Substitutions in a nanobody designed against the heme-degrading monooxygenase IsdG

Target, IsdG from Bacillota: MFIETKKFTVKKGYAENIINKFSRPRNEDDTNERKKPQGLIDVTIMQKLRKEEHEEVIVMFRWESQEDHKNFKLSDAHKEGHKNKGEKPDFIINVSVDMYDVKHINM

Starting nanobody, numbered sequentially rather than by an antibody scheme: QVQLQESGGGLVQPGGSLRLSCAASGTSVGENAMGWYRQAPGKERELVASITAFGMIDYAESVEGRFTISRDNVKNTLYLQMNSLKPEDTAMYYCRDYFYLSWGQGTQVTVSS

Structure prediction before any mutation:
């Protein structure tokens, strides 16, 4: 199991923008079978509870393997032209990306 | 400032096809959760299709297998391909950006019986 985390540090009042950015919009009673990137287990969105000047949101991606993550990065769904610049909005102060190899899960 | 402009609506016969476009500025259709909604007269606005920042796609049960959401990151444009159209698909169709919670002005789709 392979984990990628994206930690967003944002100006006060903007954590909801990050949460919404990575949300999965769907109808509550929708029973349709879903398409996922191959090997994606889930995505967890977490906001830091400690009150500070800036707000912090972590988006955690769980993958079955590092290879599945690499294949996603190479896919058309992830391939982006740089025509859109990819510049972050002014309210995003920092984005930090970390990757983890999961050694054990107890329980 | 986010701007979303839908186009491609029109009058079509049952069984026909239309492709809706949503040209975006001030938001990135490739990096953000995006969706198509529709609202028929006298009804609530309902989610038709969505795509997440990481490529997960969902459809309303009523359009599954007939509608396809896609995006072009170079043009910063969201699409809805609508095939096998039915009179029940008649509605105003809206594009939504979830990063800023923005709506487009809508484009009318009318499927004549």
């Amino acid at each position: 199991m392979f984990i990628e985390t994206k930690k967003f540090t944002v100006k006060k009042g903007y954590a909801e923008n990050i949460i919404n950015k990575f949300s999965r919009p769907r109808n509550e009673d929708d029973t349709n079978e879903r398409k996922k990137p191959q090997g994606l287990i889930d995505v967890t969105i977490m906001q830091k509870l400690r009150k500070e000047e800036h707000e912090e949101v972590i988006v955690m991606f769980r993958w079955e393997s590092q290879e599945d993550h690499k294949n996603f990065k190479l896919s058309d769904a992830h391939k982006e032209g740089h025509k859109n610049k990819g510049e972050k909005p002014d309210f995003i102060i920092n984005v930090s990306v970390d990757m983890y190899d999961v050694k054990h899960i107890n329980m | 400032q986010v701007q979303l402009q839908e186009s491609g609506g029109g009058l079509v016969q049952p069984g026909g096809s239309l492709r809706l476009s949503c040209a975006a500025s001030g938001t990135s259709v490739g990096e953000n959760a995006m969706g198509w909604y529709r609202q028929a007269p006298g009804k609530e606005r309902e989610l038709v299709a969505s795509i997440t920042a990481f490529g997960m796609i969902d459809y309303a049960e009523s359009v599954e297998g007939r509608f396809t959401i896609s995006r072009d990151n170079v043009k910063n444009t969201l699409y809805l391909q609508m095939n096998s159209l039915k009179p029940e698909d008649t509605a105003m169709y809206y594009c939504r950006d979830y990063f800023y919670l923005s709506w487009g002005q809508g484009t009318q789709v009318t499927v004549s019986s």

All structures here were modelled, and every binding outcome is a prediction from those models, not a measurement.

1. The first variant carried F54Q in CDR2, where the binder's phenylalanine lay against a hydrophobic patch formed by target F22, L40, V43 and F61. The substitution was predicted to be harmless, but without a gain the starting design remained the incumbent. Glutamine rested on target P37, L40 and F61, and binder I57 gained a main-chain hydrogen bond to target K35. The aromatic ring was apparently dispensable, perhaps because neighboring contacts compensated.

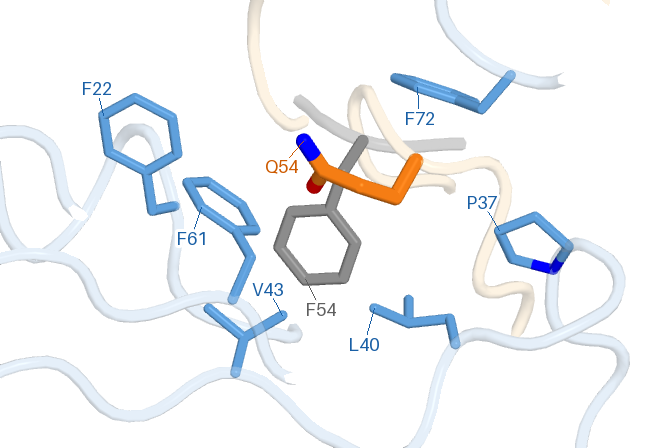
F54Q beside target F22, P37, L40, V43, F61 and F72, with the old side chain gray, the new one orange and target residues blue. Each close-up shows one of several predicted models, with close polar atoms joined by dashes; the text follows the consensus of the predictions, so the two can differ.

2. A33Y in CDR1 was paired with F54L in CDR2. Binder A33 had touched target P25 and shared a main-chain hydrogen bond with target K21, while F54 occupied the hydrophobic patch. This variant scored far below the incumbent and was dropped. It could not be placed reliably on the target. Crowding by the much larger tyrosine is a plausible cause, though the two substitutions were not separated.

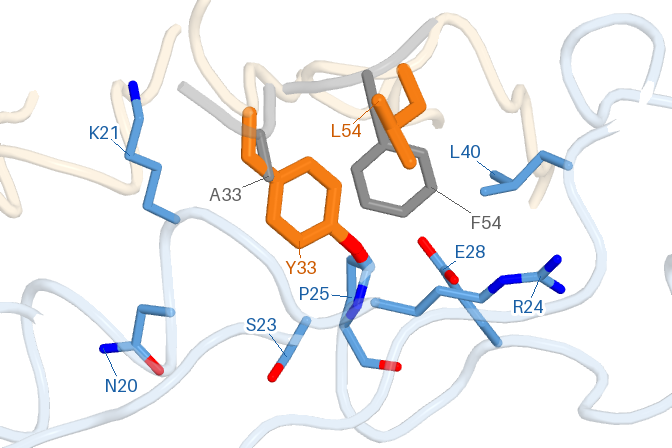
A33Y and F54L, with target residues including K21, P25 and L40.

3. L101G removed a CDR3 side chain that had leaned on target N20. Predicted affinity was essentially unchanged, and leucine stayed. Glycine made no consistent contact with the target, which suggests that a leucine lying against a polar asparagine had contributed little.

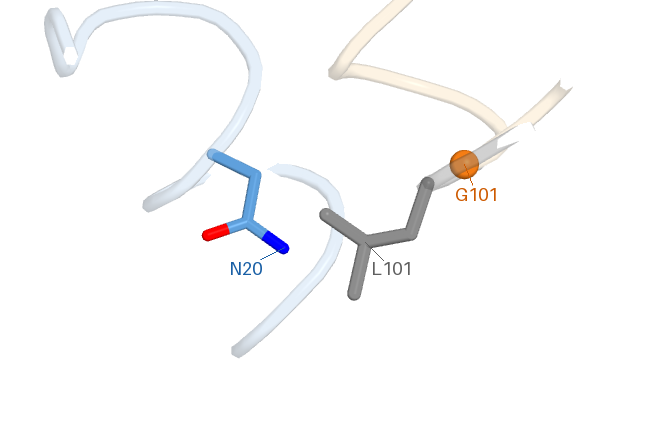
L101G next to target N20.

4. A33H, on its own, put an imidazole ring in place of the binder methyl group beside target K21 and P25. The change was computed to be strongly unfavorable and was discarded. No dependable binding arrangement emerged. Where two backbones approach closely enough to hydrogen bond, there is often little room for a ring, which could account for both this result and that of the tyrosine-containing variant.

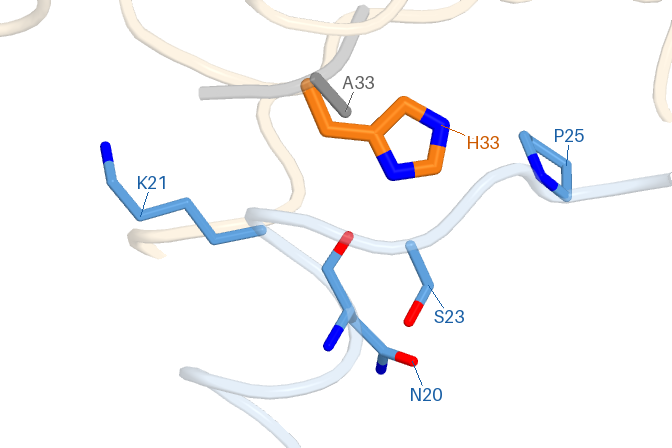
A33H among target N20, K21, S23 and P25.

5. S28Q lengthened a CDR1 serine that had no regular partner on the target. Predicted affinity was higher, and this variant became the incumbent. Glutamine just grazed target N84 and G86, so its longer polar side chain may have reached a loop that serine mostly missed. The main-chain bond from binder I57 to target K35 also appeared, but it had done so in variants 1 and 3 without benefit. The contacts explain the gain only partly.

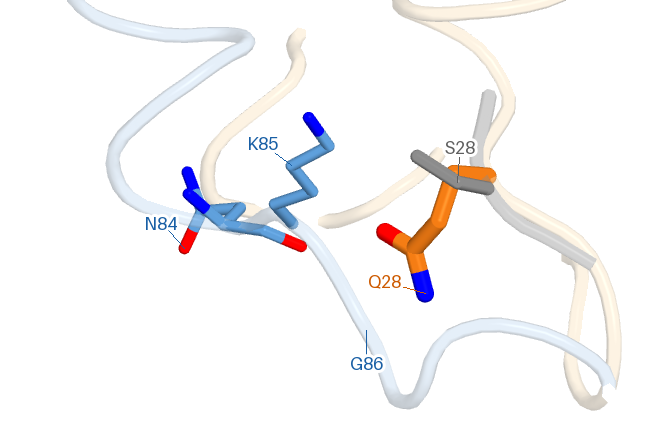
S28Q near target N84, K85 and G86.

6. Y98E placed an acid in CDR3, where tyrosine had rested against target P25. The modelled interface deteriorated sharply, so tyrosine was retained. Glutamate only brushed target N17, N20, K21 and P25, and two hydrogen bonds disappeared, from binder A33 to target K21 and from binder S50 to target P25. Aromatic rings pack well against proline, and a charged carboxylate was probably a poor cover for that nonpolar surface.

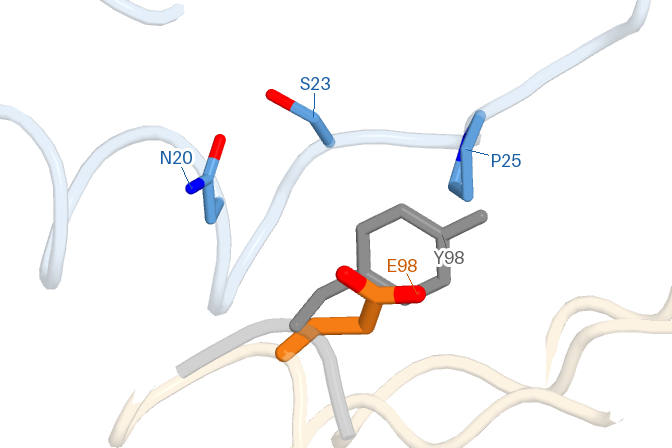
Y98E with target N20, S23 and P25.

7. G55M added a side chain to a CDR2 glycine that had lightly touched target K35, K36 and P37. The variant scored level with the incumbent and was not adopted. Methionine reached target F72, as did binder F54, but F54 let go of target L40 and V43. The loop seems to have traded one set of hydrophobic contacts for another of similar value.

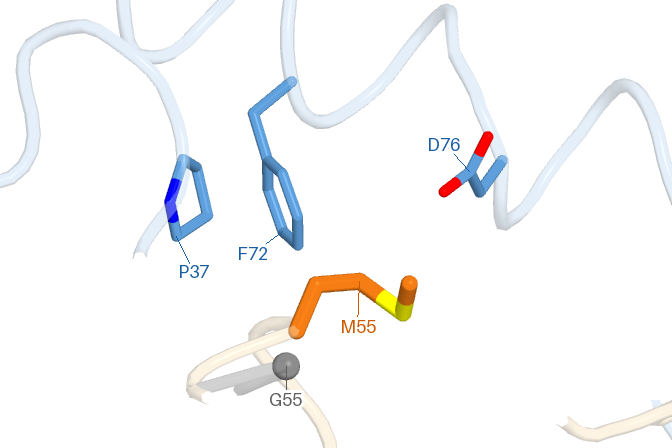
G55M with target P37, F72 and D76.

8. Q28P in CDR1 and Y98I in CDR3 replaced the glutamine near target N84 and G86 and the tyrosine on target P25. Together they were computed to be neutral, and the incumbent stood. Proline skimmed target N84, and isoleucine settled against target N20. Unless opposing effects cancelled, position 98 accepted a nonpolar replacement better than an acid. Binder A33 again lost its bond to target K21, so that loss alone need not be costly.

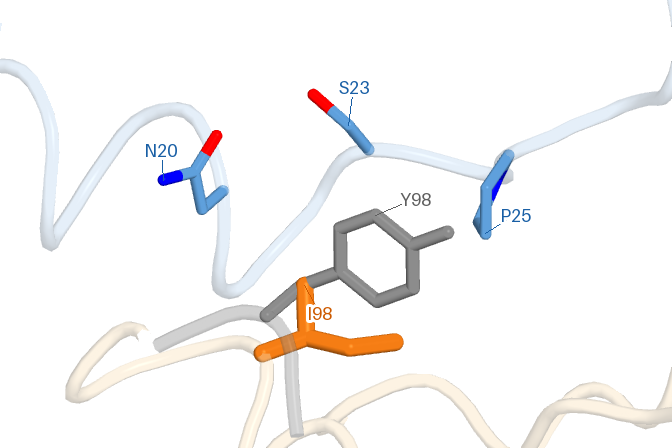
Y98I with target N20, S23 and P25.

9. F99W enlarged a CDR3 ring that had nestled among target N17, K21, P89 and F91, with its backbone hydrogen bonded to N17. This was predicted to be harmful and was rejected. Tryptophan kept the bond and reached target I18 and I92, but binder A33 lost its contacts with target K21 and P25, and binder L47 came away from target R26. Fitting the larger ring may have disturbed how the rest of the binder sat.

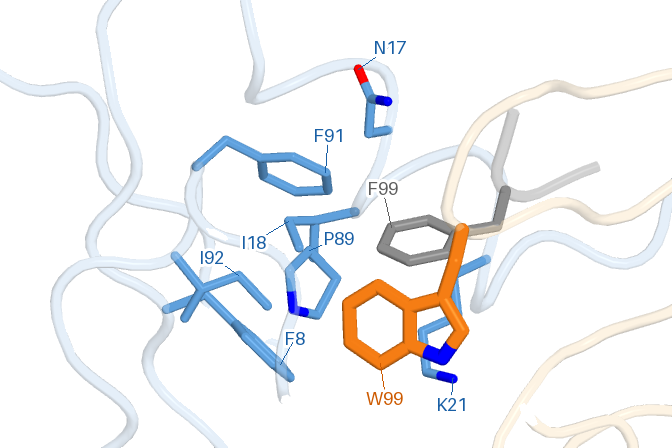
F99W surrounded by target residues including N17, I18, K21, P89, F91 and I92.

10. S50M changed a CDR2 serine that had both touched target P25 and hydrogen bonded to its backbone. Predicted affinity was much lower, and serine was kept. The model gave no trustworthy placement of the binder. Methionine lacks the hydroxyl and needs more space, so it probably removed a polar anchor while crowding a tight spot.

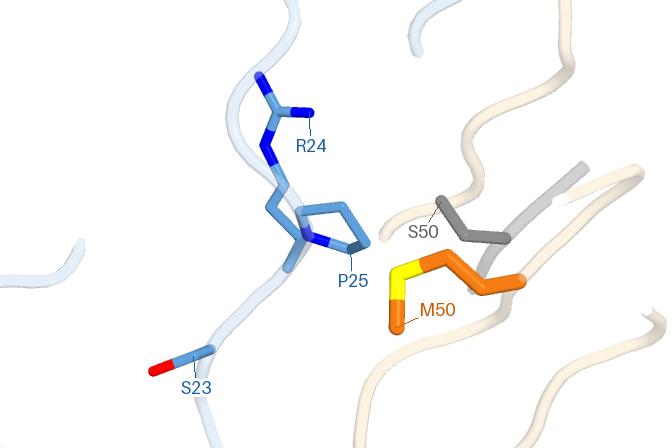
S50M facing target S23, R24 and P25.

11. Y59P replaced a tyrosine at the end of CDR2 that had made only glancing contact with target D30. The modelled interface improved, and Y59P joined S28Q in the incumbent. The proline's backbone hydrogen bonded to target N32, and binder framework residue E61 gained a backbone bond to target D30, although binder I57 lost its bond to target K35. Proline restricts backbone motion and may have held this stretch in a shape suited to the target loop.

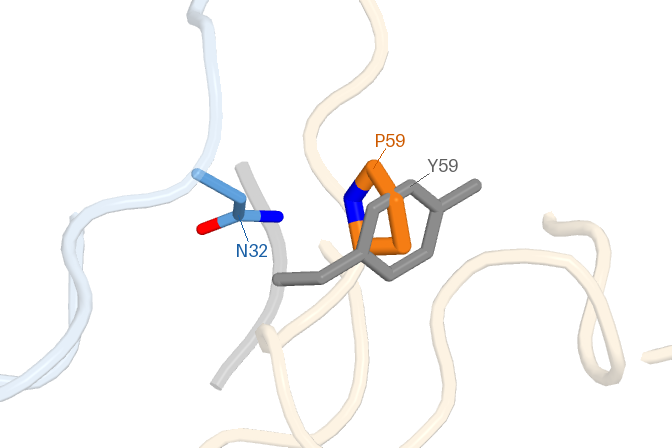
Y59P beside target N32.

12. A33G stripped the methyl group from the CDR1 alanine whose main chain bonded to that of target K21. The variant scored below the incumbent and was set aside. Glycine retained only a faint contact with K21, and binder Y98 lost its packing against target N20. Extra flexibility may have loosened the loop. With the ring substitutions also faring poorly, alanine looked like the best-fitting size tried.

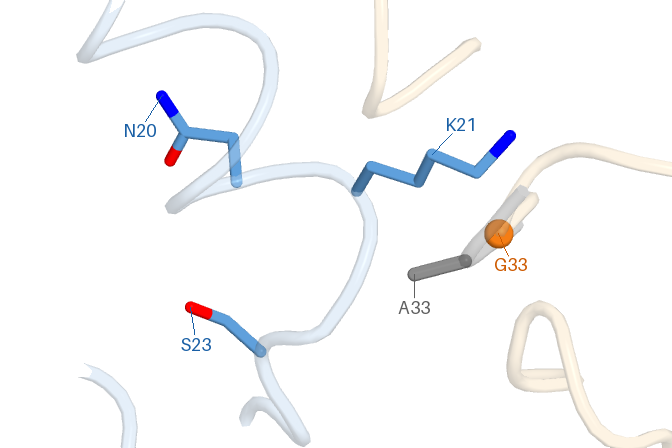
A33G with target N20, K21 and S23.

13. A53D introduced a charge at a CDR2 alanine that had packed against target F22. It was computed to be unfavorable, leaving alanine in place. Aspartate formed a salt bridge with target K21, but the F22 contact went, along with binder A33's bond to K21 and binder S50's packing on target P25. The ion pair likely failed to repay the lost packing and the cost of pulling water off a carboxylate.

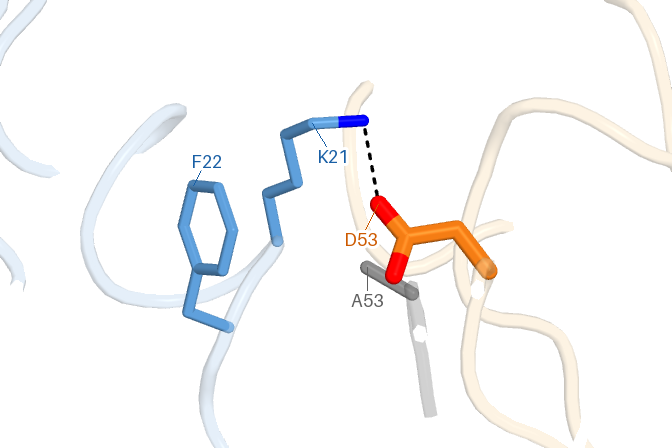
A53D near target K21 and F22.

14. A53V in CDR2 came with F99E in CDR3, altering the alanine on target F22 and the phenylalanine among target N17, K21, P89 and F91. The pair was predicted to be very harmful, and neither was kept. The binder shifted on the target, with valine touching target K21 and F22. Glutamate made a salt bridge to K21 but no longer reached P89 or F91. Losing that hydrophobic packing is a reasonable explanation, although valine may share the blame.

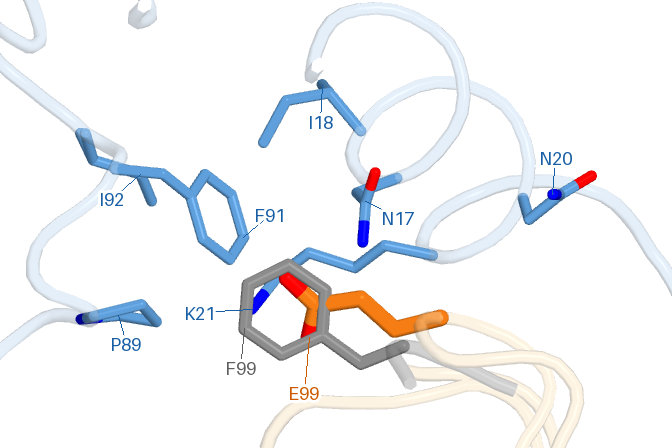
F99E with target residues including N17, K21, P89 and F91.

15. F54I and F99L made two aromatic binder residues aliphatic. In the incumbent, F54 lay on target F22, F61 and F72, and F99 on target N17, K21, P89 and F91. The variant scored above the incumbent, and both substitutions were carried forward. Isoleucine kept F61 and F72, while leucine kept N17, K21, F91 and the backbone bond to N17. Smaller nonpolar groups may have fitted with less strain, but no added contact explains the gain, and neither substitution can be credited alone.

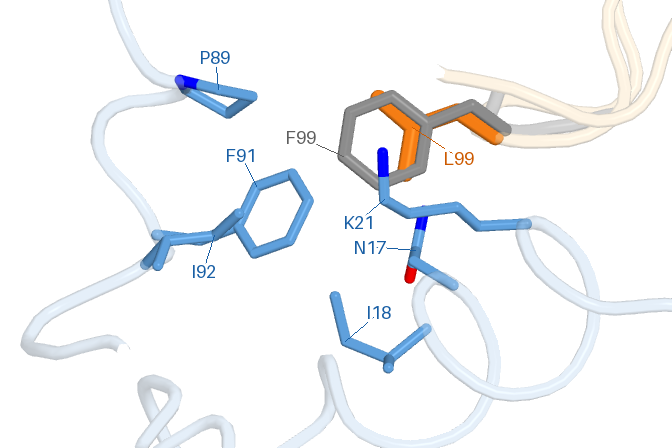
F99L with target residues including N17, K21, P89 and F91.

16. N32W put tryptophan in place of the binder's CDR1 asparagine, which had hydrogen bonded to target K21. Predicted affinity was far lower, and the incumbent was retained. Tryptophan found no stable partner. Binder A33 and S50 also lost their hydrogen bonds to the target, and binder T52 left target R24. The bulky indole probably could not reproduce the amide's bonding geometry and unsettled its neighbors as well.

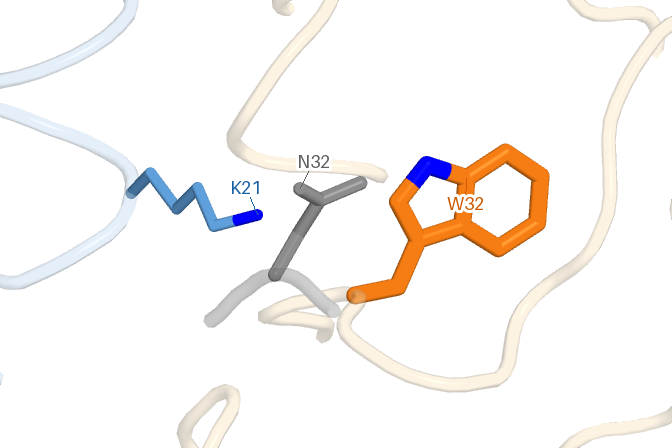
Binder N32W beside target K21.

The best design overall was variant 15, carrying S28Q, F54I, Y59P and F99L. Its predicted affinity was far higher than that of the starting nanobody, and its interface was modelled with confidence.

Final sequence: QVQLQESGGGLVQPGGSLRLSCAASGTQVGENAMGWYRQAPGKERELVASITAIGMIDPAESVEGRFTISRDNVKNTLYLQMNSLKPEDTAMYYCRDYLYLSWGQGTQVTVSS

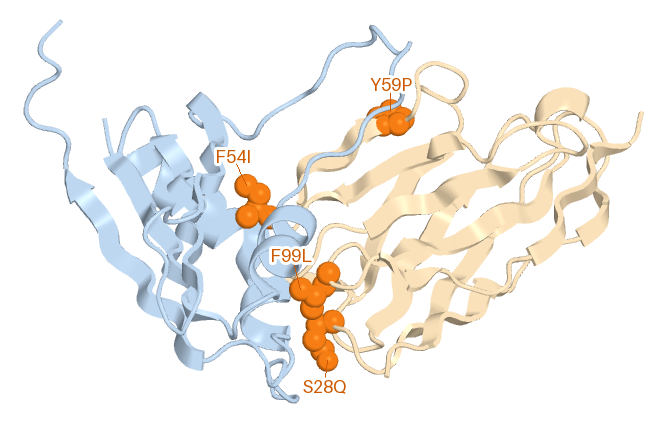
The final complex, with the target pale blue, the binder pale orange and side chains that differ from the start as orange spheres.

Against this target, the predictions favor small, closely fitting binder residues along target K21 to P25: asparagine at 32 and serine at 50 for hydrogen bonding, and alanine at 33 and 53. They also favor medium-sized hydrophobic residues, tested as a pair, with binder I54 on target F61 and F72 and binder L99 on target K21 and F91. Position 98 appears to suit tyrosine or another largely nonpolar side chain.

Farther out, the models prefer binder Q28, which hydrogen bonded to target N84 in the final complex, and binder P59, which joined framework E61 and E64 in engaging target D30 to N32. Binder D58 formed salt bridges with target R24 and R34 but was never varied. Positions 54, 55 and 101 each tolerated a substantial change.

The predictions argue against bulky side chains at binder positions 32, 33 and 50, glycine at 33 and tryptophan at 99. They also disfavor acids at 53, 98 and probably 99, even where a salt bridge to target K21 is available.